# A nanobody against an acidic helix-and-loop surface

The target was a DUF4240 domain-containing protein from an unclassified *Kitasatospora*, and the binder a nanobody. Every structure and every verdict on binding below was computed from models; nothing was measured. Residue numbers simply count along each chain.

Target sequence: MTDVLAELPLERILDYDERFHAVHESVYRWDVWAASYLIGGWFSDDGFIDFRAGLISLGREWFERVAAAPDSLADHPLVDSSGSVDDLEEALLQEDANYAALGAYARVTGVKDSYYDAQEARAASRPKREDIEPDMGEKWDFEDDGEMRRRLPRLAALCLEKDDDDEEGDED

Starting nanobody: EVQLVESGGGLVQTGDSLRLSCAASGSLVRYNALAWFRQAPGKQRELVARVTDDGSTEYADFAKVRFTISRDTAKQTVYLQMSSLRPEDTAVYYCAVLRIRDNYWGQGTQVTVSS

Co-folded model of the target and the binder:
């Protein structure tokens, strides 16, 4: 992504950045976080930042499906015929996507911190967001399997149905 | 692709200290809790300690006083500092990346505590 953005005019890099952040914030919700936990075991805010970037990287159609219903990730083509989410988990590791606009902007200008100054200037020229706390939805205990099966039944069926296998690691 | 490489095991005497290390590699690792388990001959594998990516720790009751888990997030290396070792601490110690679905496991490192 950084290489593609670096071919654009600086204003277009910042346009991309604004859309990315808006889309990224739109899935800052406990139900989306719970999907991250089931797929990868990720509960930290840093892990969730990268998971949401991973959702954006799946493309518009899949992002919109997941944003409407996070349990729909159970239908993703990267879930294999055995129900394994290993390929999906790997595809959702998109830390670098969070920094694509920063990297592109710095590359085009040749000035490391030019992105932050431009971002701040652009933010100052926009109408401020309403002073309303984000609605993350209902929080629950992600370690409560009963809650997970109730809230995200399809992902839970793929990720939690291995009780006996979890105790017998392969010793090879 | 996750790989776990344990080191630091060996033969020590009662009362000695020992530090186990586990280098964890793979893009998945940095967001997951890392853990030490142990398995003595004829026993089930049991949790010793775990540490999250943000540094929160949990210990088994037998480990709370004598063992310390720590994590170097830059290297994704997890350590187990074991103090005041006893013969009952003799076991194969396993490093793990904890996930809801399946844990990733290392090969294990033997710790033997002689009387």
């Amino acid at each position: 992504m950084t290489d593609v953005l670096a071919e654009l005019p600086l204003e277009r890099i910042l346009d991309y950045d604004e859309r990315f952040h808006a889309v990224h914030e739109s899935v800052y919700r406990w139900d989306v976080w719970a999907a991250s936990y089931l797929i990868g075991g990720w509960f930290s805010d840093d892990g969730f930042i990268d998971f949401r970037a991973g959702l954006i990287s799946l493309g518009r159609e899949w992002f919109e499906r997941v944003a409407a219903a996070p349990d729909s990730l159970a239908d993703h083509p990267l879930v294999d015929s055995s129900g394994s989410v290993d390929d999906l988990e790997e595809a959702l590791l998109q830390e670098d996507a969070n920094y694509a606009a920063l990297g592109a902007y710095a590359r085009v200008t040749g000035v490391k911190d030019s992105y932050y100054d431009a971002q701040e200037a652009r933010a100052a020229s926009r109408p401020k967001r309403e002073d309303i706390e984000p609605d993350m939805g209902e929080k629950w205990d992600f370690e409560d399997d009963g809650e997970m099966r109730r809230r995200l039944p399809r992902l839970a069926a793929l990720c939690l149905e291995k009780d006996d296998d979890d105790e017998e690691g392969d010793e090879d | 692709e996750v790989q776990l490489v344990e080191s630091g095991g060996g033969l020590v005497q009662t009362g000695d200290s020992l530090r186990l290390s586990c280098a964890a590699s793979g893009s998945l690792v940095r967001y997951n809790a890392l853990a030490w388990f142990r398995q003595a001959p004829g026993k089930q594998r049991e949790l010793v300690a775990r540490v999250t990516d943000d540094g929160s720790t949990e210990y088994a009751d037998f480990a709370k006083v004598r063992f310390t888990i720590s994590r170097d997030t830059a290297k994704q290396t997890v350590y187990l500092q074991m103090s005041s070792l006893r013969p009952e601490d003799t076991a194969v110690y396993y490093c793990a990346v904890l996930r809801i679905r399946d844990n990733y496991w290392g090969q294990g490192t033997q710790v033997t505590v002689s009387s």

All three binder loops met the target, on a surface of helices and loops rich in Asp and Glu. In CDR1, Leu28 packed on the target's Glu89, Arg30 formed salt bridges with its Asp50 and Glu95, Tyr31 lay over Trp42, Gly47 and Leu93, and Asn32 hydrogen-bonded to Trp42 and the Gly40 backbone. In CDR2, Arg50 paired with target Glu143 and Asp53 hydrogen-bonded to Ser44. In CDR3, Arg99 and Arg101 both paired with target Asp86 and Glu89, while Ile100 packed on Tyr37 and Leu160. This design was the first reference; an edit was carried forward only if its mutant ranked higher.

## 1. Asn32His + Arg101Trp + Tyr104His

Binder Asn32 hydrogen-bonded to target Trp42 and the Gly40 backbone. Arg101, in CDR3, paired with target Asp86 and Glu89, hydrogen-bonded to the Ile39 backbone and packed on Val85 and Cys159. Tyr104 had no steady contact. The mutant underperformed the reference in silico, so the reference stood. The new side chains could not be placed reliably. Trp cannot replace Arg's positive charge, a likely handicap beside those acids, but the three edits cannot be separated.

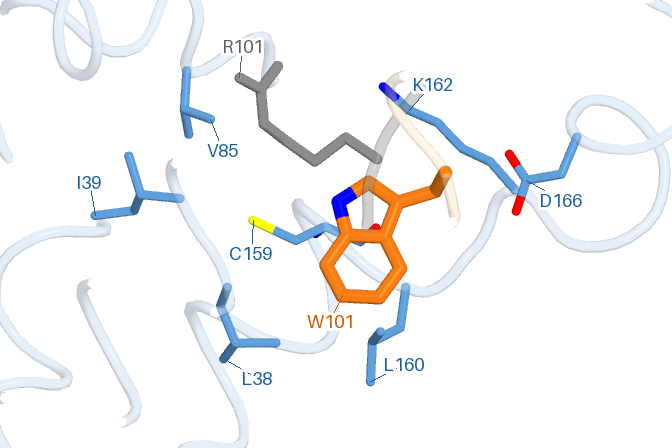
Arg101Trp laid onto the earlier design's pose, with the old side chain in gray, the new one in orange, and target residues including Ile39, Val85 and Cys159 in blue. In every panel, a dashed line is a polar contact in that particular model; the text follows the consensus of the predictions, so the two can differ.

## 2. Tyr31Asn

Tyr31, in CDR1, packed on the target's Trp42, Asp46, Gly47, Asp50 and Leu93, and hydrogen-bonded to Asp50. With Asn there, predicted affinity was much lower, and the reference was kept. The model gave no dependable position for Asn31. The probable reason is lost bulk: Asn is polar but has no aromatic ring to cover that patch.

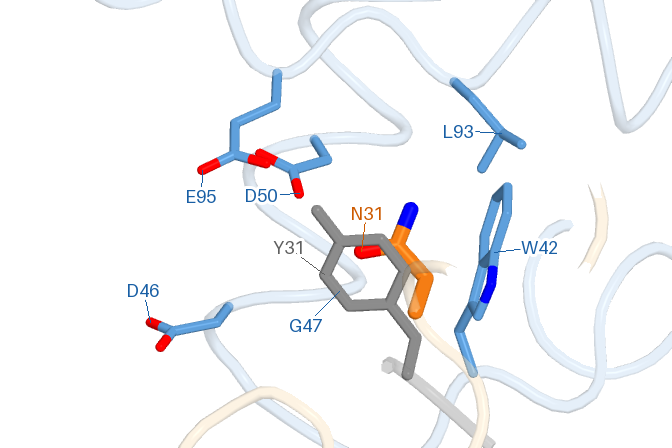
Tyr31Asn, drawn with target residues including Trp42, Gly47, Asp50 and Leu93.

## 3. Asn32Gly

This edit removed the side chain of Asn32, and with it the means of hydrogen bonding to target Trp42 and the Gly40 backbone. The mutant was expected to be a far weaker binder and was dropped. Where Gly32 would sit remained uncertain, but the absence of any polar side chain offers a simple explanation.

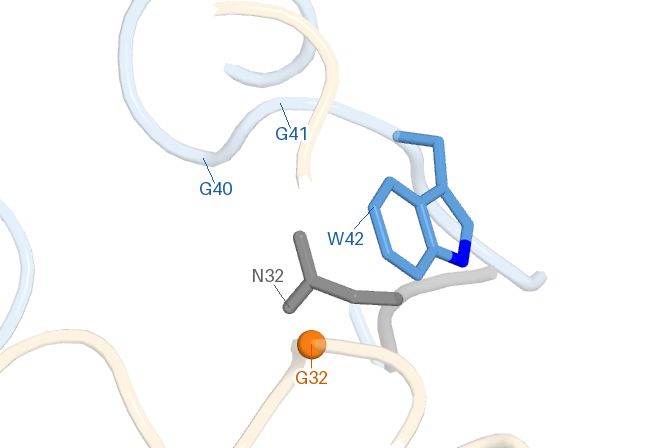
Asn32Gly, drawn with target residues Gly40, Gly41 and Trp42.

## 4. Asn32Tyr

The same Asn32, with the same hydrogen bonds to target Trp42 and Gly40, was now exchanged for a large aromatic residue. Predicted affinity was higher, and Tyr32 entered the reference. The binder shifted in the model: Tyr32 packed on and hydrogen-bonded to target Glu89, replacing the Asn contacts, while neighboring Tyr31 no longer packed on Asp46. Tyr's combination of a broad ring and a polar hydroxyl probably suited this spot.

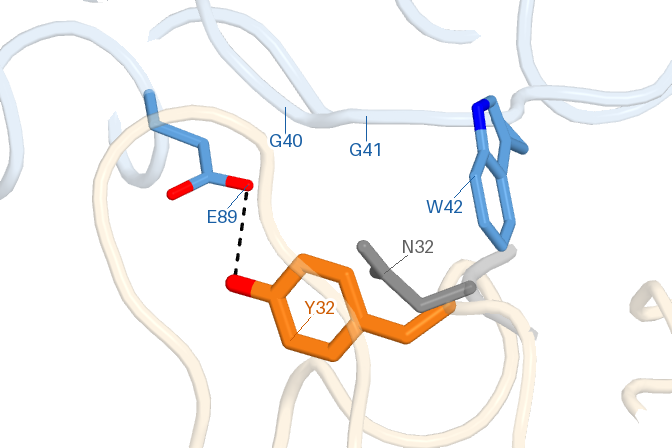
Asn32Tyr, drawn with target residues Gly40, Gly41, Trp42 and Glu89.

## 5. Ile100Val + Asp102Ser + Asn103Asp

These edits all fell in CDR3. Ile100 packed on the target's Tyr37 and Leu160; Asp102 and Asn103 made no steady contact. The triple mutant outperformed the reference in silico and replaced it. Val100 kept the same two packing partners, and Ser102 and Asp103 still touched nothing steadily. The contacts therefore do not explain the gain, nor show which edit produced it; they show only that the smaller Val was tolerated in this company.

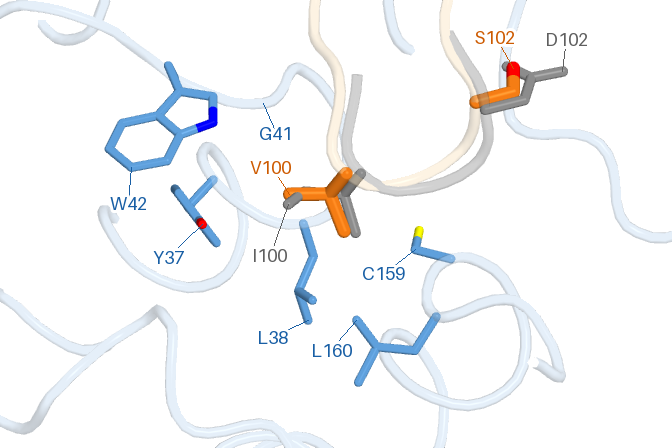
Ile100Val and Asp102Ser, drawn with target residues including Tyr37, Trp42 and Leu160.

## 6. Ser56Ile

Ser56, in CDR2, had no steady contact with the target. Replacing it with Ile left predicted affinity essentially unchanged, so the reference was retained. Ile56 found no steady contact either, which fits a position too remote from the target for its side chain to matter much.

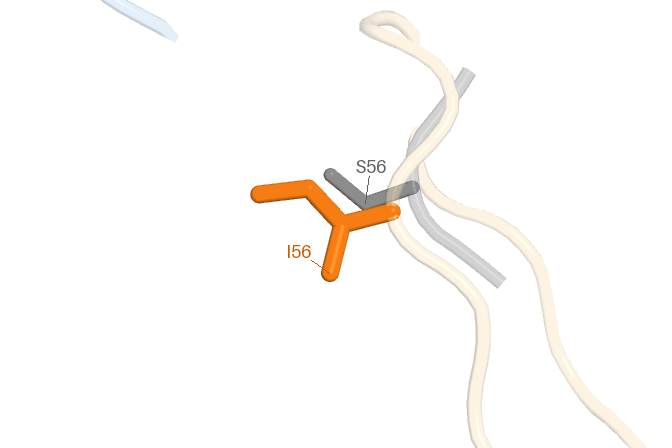
Ser56Ile, with no target residue close enough to be drawn.

## 7. Leu98Asn

Leu98, near the start of CDR3, made no steady target contact. The Asn mutant was predicted to bind more strongly than the reference and took its place. Asn98 itself still lacked a steady contact. Elsewhere, binder Arg99 gained a hydrogen bond to the target's Gly40 backbone, but Arg30 lost its salt bridge with Asp50, and Asp103 came near the like-charged Asp86. The Arg99 contact may have helped; with such mixed changes, the cause stays open.

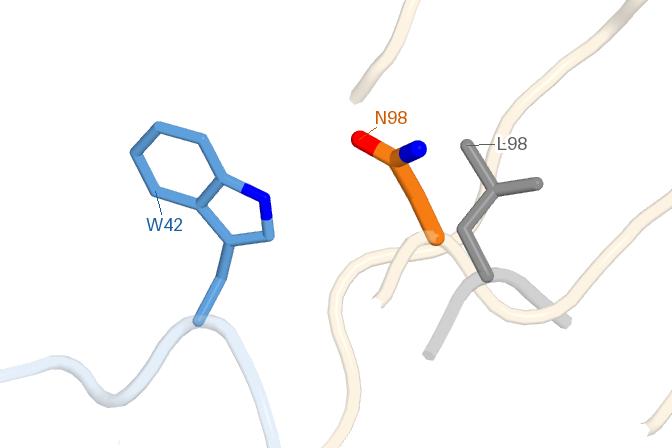
Leu98Asn, drawn with target residue Trp42.

## 8. Tyr31Lys

In the updated reference, Tyr31 packed on target Phe43, Gly47, Asp50 and Leu93 and hydrogen-bonded to Asp50. Lys brought a positive charge to this acidic neighborhood, yet the mutant was expected to be a much weaker binder and was set aside. Lys31 did form salt bridges with target Asp50 and Glu95 and still packed on Leu93. However, the pose shifted, Asp54 no longer packed on Ser44, and Arg99 lost its hydrogen bond to the Gly40 backbone. As with Asn31, the missing aromatic ring is the likeliest fault; charge did not make up for it.

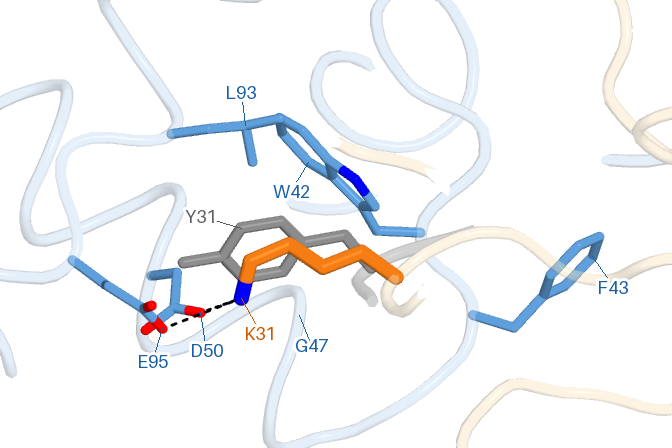
Tyr31Lys, drawn with target residues including Phe43, Asp50, Leu93 and Glu95.

## 9. Leu28Ser + Asp53Thr + Arg101Tyr

One edit fell in each CDR. Leu28 packed on target Glu89 and Leu93, Asp53 hydrogen-bonded to the side chain and backbone of Ser44, and Arg101 held its salt bridges with Asp86 and Glu89. Predicted affinity dropped sharply, leaving the reference in place. None of the new side chains had a trustworthy position. The mutant gave up a greasy contact and two charges at once, so the damage cannot be assigned to any one edit.

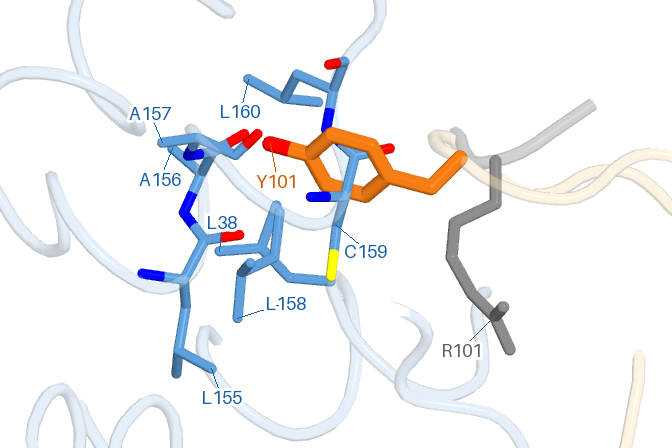
Arg101Tyr laid onto the earlier design's pose, drawn with target residues including Leu38, Cys159 and Leu160.

## 10. Leu28Ile + Tyr32Pro + Arg101Gln

Leu28 again packed on target Glu89 and Leu93, Tyr32 packed on and hydrogen-bonded to Glu89, and Arg101 bridged Asp86 and Glu89. This mutant greatly underperformed the reference in silico and was not adopted. No new side chain could be located with confidence. Pro lacks Tyr's ring and hydroxyl, and Gln lacks Arg's charge; either loss could have hurt, and Leu28Ile cannot be judged from this combination.

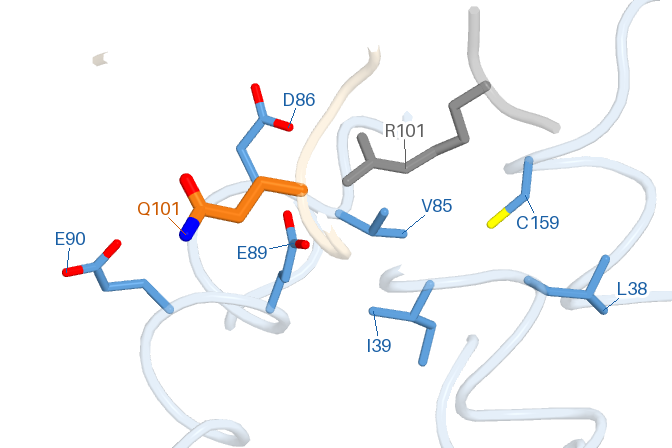
Arg101Gln laid onto the earlier design's pose, drawn with target residues including Ile39, Asp86, Glu89 and Cys159.

## 11. Arg101Gly

Here Arg101 was changed alone, putting at stake its salt bridges with target Asp86 and Glu89, its hydrogen bond to the Ile39 backbone, and its packing on Val85 and Cys159. The mutant was predicted to bind far more weakly, and Arg101 stayed. Gly101 kept only a backbone-to-backbone hydrogen bond with Cys159. Arg99 gained a salt bridge with Asp86 and Leu28 packed on Glu90, but Arg99 lost its bond to the Gly40 backbone. Losing a long, charged side chain amid acids plausibly outweighed those gains.

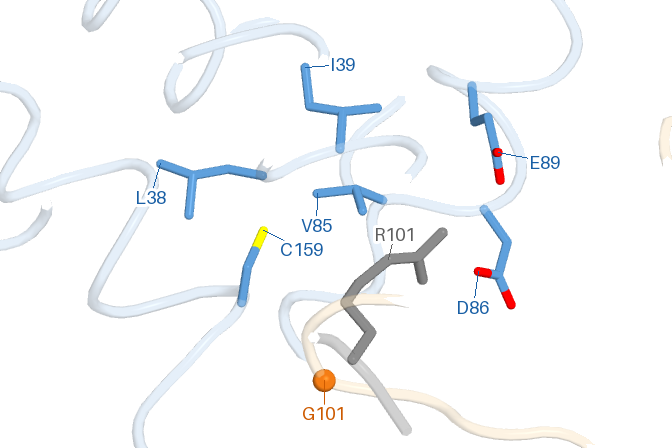
Arg101Gly, drawn with target residues including Ile39, Val85, Asp86, Glu89 and Cys159.

## 12. Tyr32Leu

Tyr32 packed on target Glu89 and hydrogen-bonded to it; Leu could offer only a hydrophobic side chain. Predicted affinity was far lower, so Tyr32 remained. After a shift in pose, Leu32 merely grazed target Gly40. Arg30 regained its salt bridge with Asp50, but Arg50 lost the one with Glu143. Leu has neither a ring nor a polar group to offer Glu89, which probably counted against it.

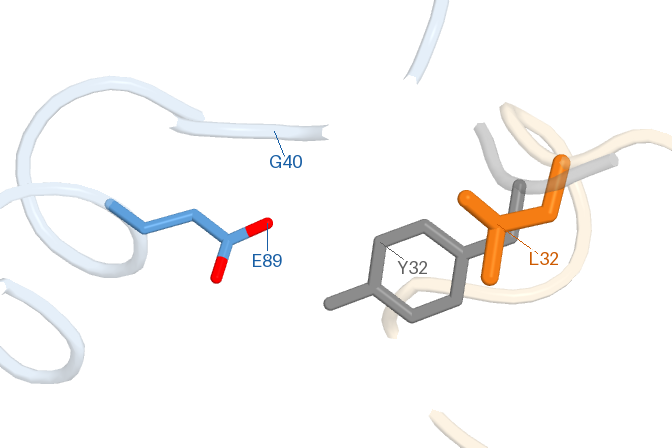
Tyr32Leu, drawn with target residues Gly40 and Glu89.

## 13. Asp53Asn

Asp53, in CDR2, hydrogen-bonded to both the side chain and backbone of target Ser44. Its neutral near-twin Asn made for a weaker predicted binder, and the reference held. Asn53 had no steady contact, although Arg30 recovered its salt bridge with target Asp50. Since Asn can also hydrogen-bond, the loss suggests that Asp's negative charge mattered here.

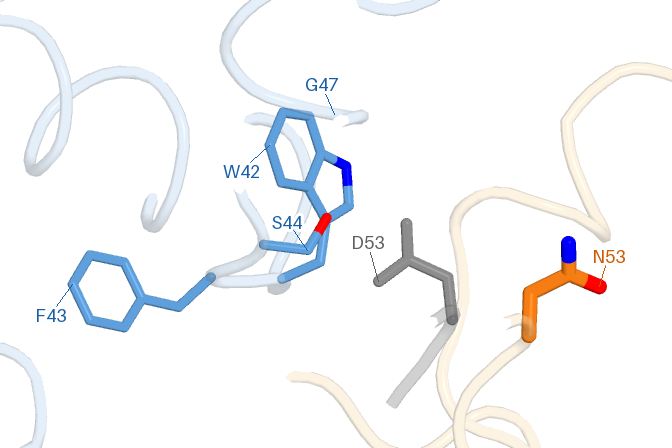
Asp53Asn, drawn with target residues Trp42, Phe43, Ser44 and Gly47.

## 14. Ala33Thr + Asn98Asp + Ser102Asp

Ala33 lightly touched target Trp42, Ser102 lightly touched Glu161, and Asn98 had no steady contact. The mutant ranked far below the reference in predicted affinity and was discarded. Its new side chains had no reliable placement. Two added negative charges facing an acidic target are a reasonable suspicion, though Ala33Thr may have contributed.

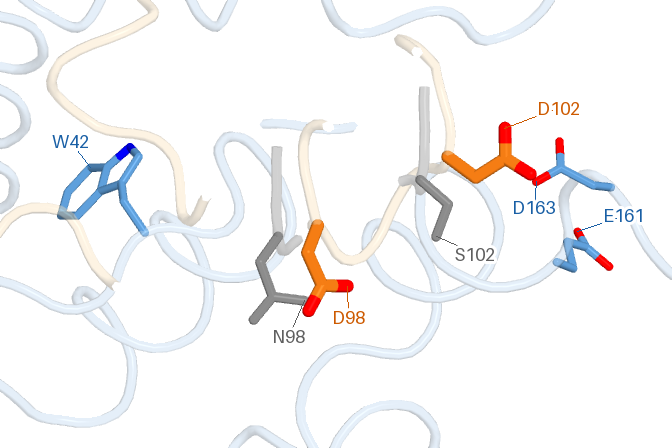
Asn98Asp and Ser102Asp, drawn with target residues Trp42, Glu161 and Asp163.

## 15. Asn98Lys + Arg99Met + Arg101Tyr

Asn98 had no steady contact. Arg99 paired with target Glu89, packed on Gly41 and hydrogen-bonded to the Gly40 backbone, while Arg101 bridged Asp86 and Glu89. The combination was expected to bind much more weakly, and the reference survived. The model could not settle the new side chains. Removing both arginines took away two charge partners for the target's acids, and Lys98 evidently did not compensate.

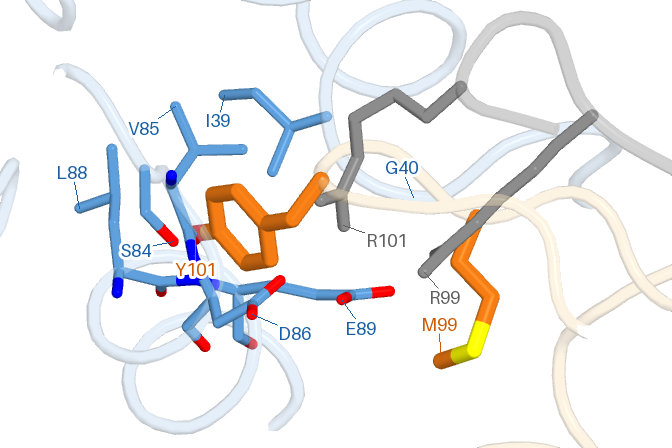
Arg99Met and Arg101Tyr laid onto the earlier design's pose, drawn with target residues including Ile39, Gly40, Asp86 and Glu89.

## 16. Tyr32Gln

Tyr32 still packed on and hydrogen-bonded to target Glu89. Gln retained polarity but not the ring, and predicted affinity fell steeply; the edit was rejected. Gln32 only brushed Gly40 and Glu89, and Arg99 lost its hydrogen bond to the Gly40 backbone. Polarity alone, like Leu's greasiness alone, appeared insufficient at this position.

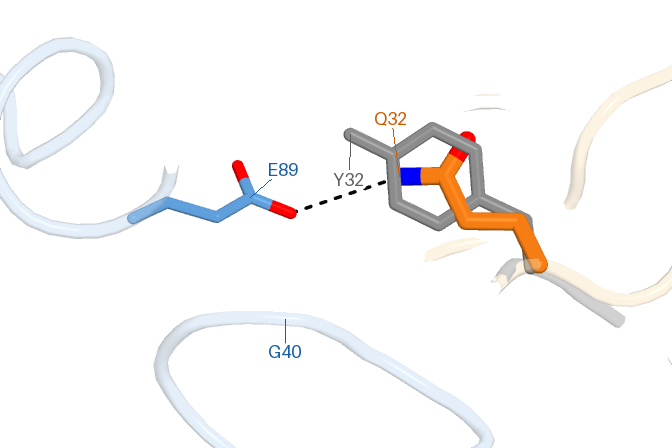
Tyr32Gln, drawn with target residues Gly40 and Glu89.

## The best design

The leading design was the Leu98Asn mutant, which also carried Asn32Tyr, Ile100Val, Asp102Ser and Asn103Asp. Its predicted affinity was far higher than the starting design's, with moderate confidence in the modelled interface.

Final nanobody: EVQLVESGGGLVQTGDSLRLSCAASGSLVRYYALAWFRQAPGKQRELVARVTDDGSTEYADFAKVRFTISRDTAKQTVYLQMSSLRPEDTAVYYCAVNRVRSDYWGQGTQVTVSS

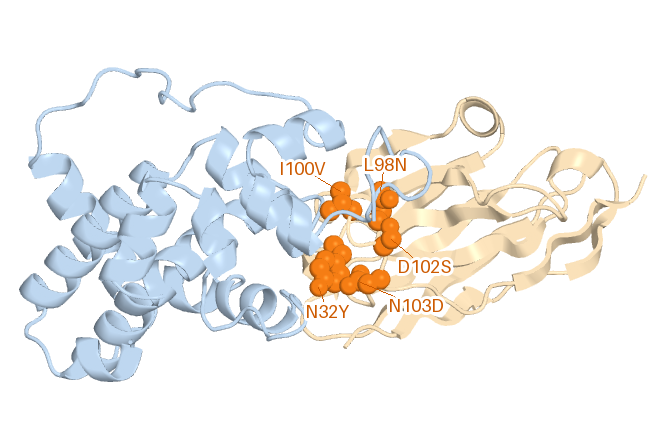
The whole final complex, with the target in pale blue, the binder in pale orange, and the side chains that differ from the start as orange spheres.

## What this target wants from a binder

The predictions favor aromatic residues at binder positions 31 and 32. Tyr31 covers the target's Phe43, Gly47 and Leu93 while reaching Asp50; neither Asn nor Lys replaced it. Tyr32 engages Glu89 through both packing and a hydrogen bond, and Gly, Leu and Gln all fell well short.

They also favor Arg101, which answers target Asp86 and Glu89; its removal alone was costly. Arg99 probably helps in the same way, but was only changed alongside other residues. In CDR2, Asp53 is preferred over Asn opposite Ser44. A small hydrophobic residue at 100 fits against Tyr37 and Leu160, and Asn at 98 is favored over Leu for reasons the contacts leave unclear. Position 56 seems free to vary.

What to avoid, on these predictions, is stripping arginines from the acidic surface or trading the CDR1 tyrosines for smaller or non-aromatic residues. Extra negative charge at 98 and 102 also looks risky, though that rests on a combined mutant.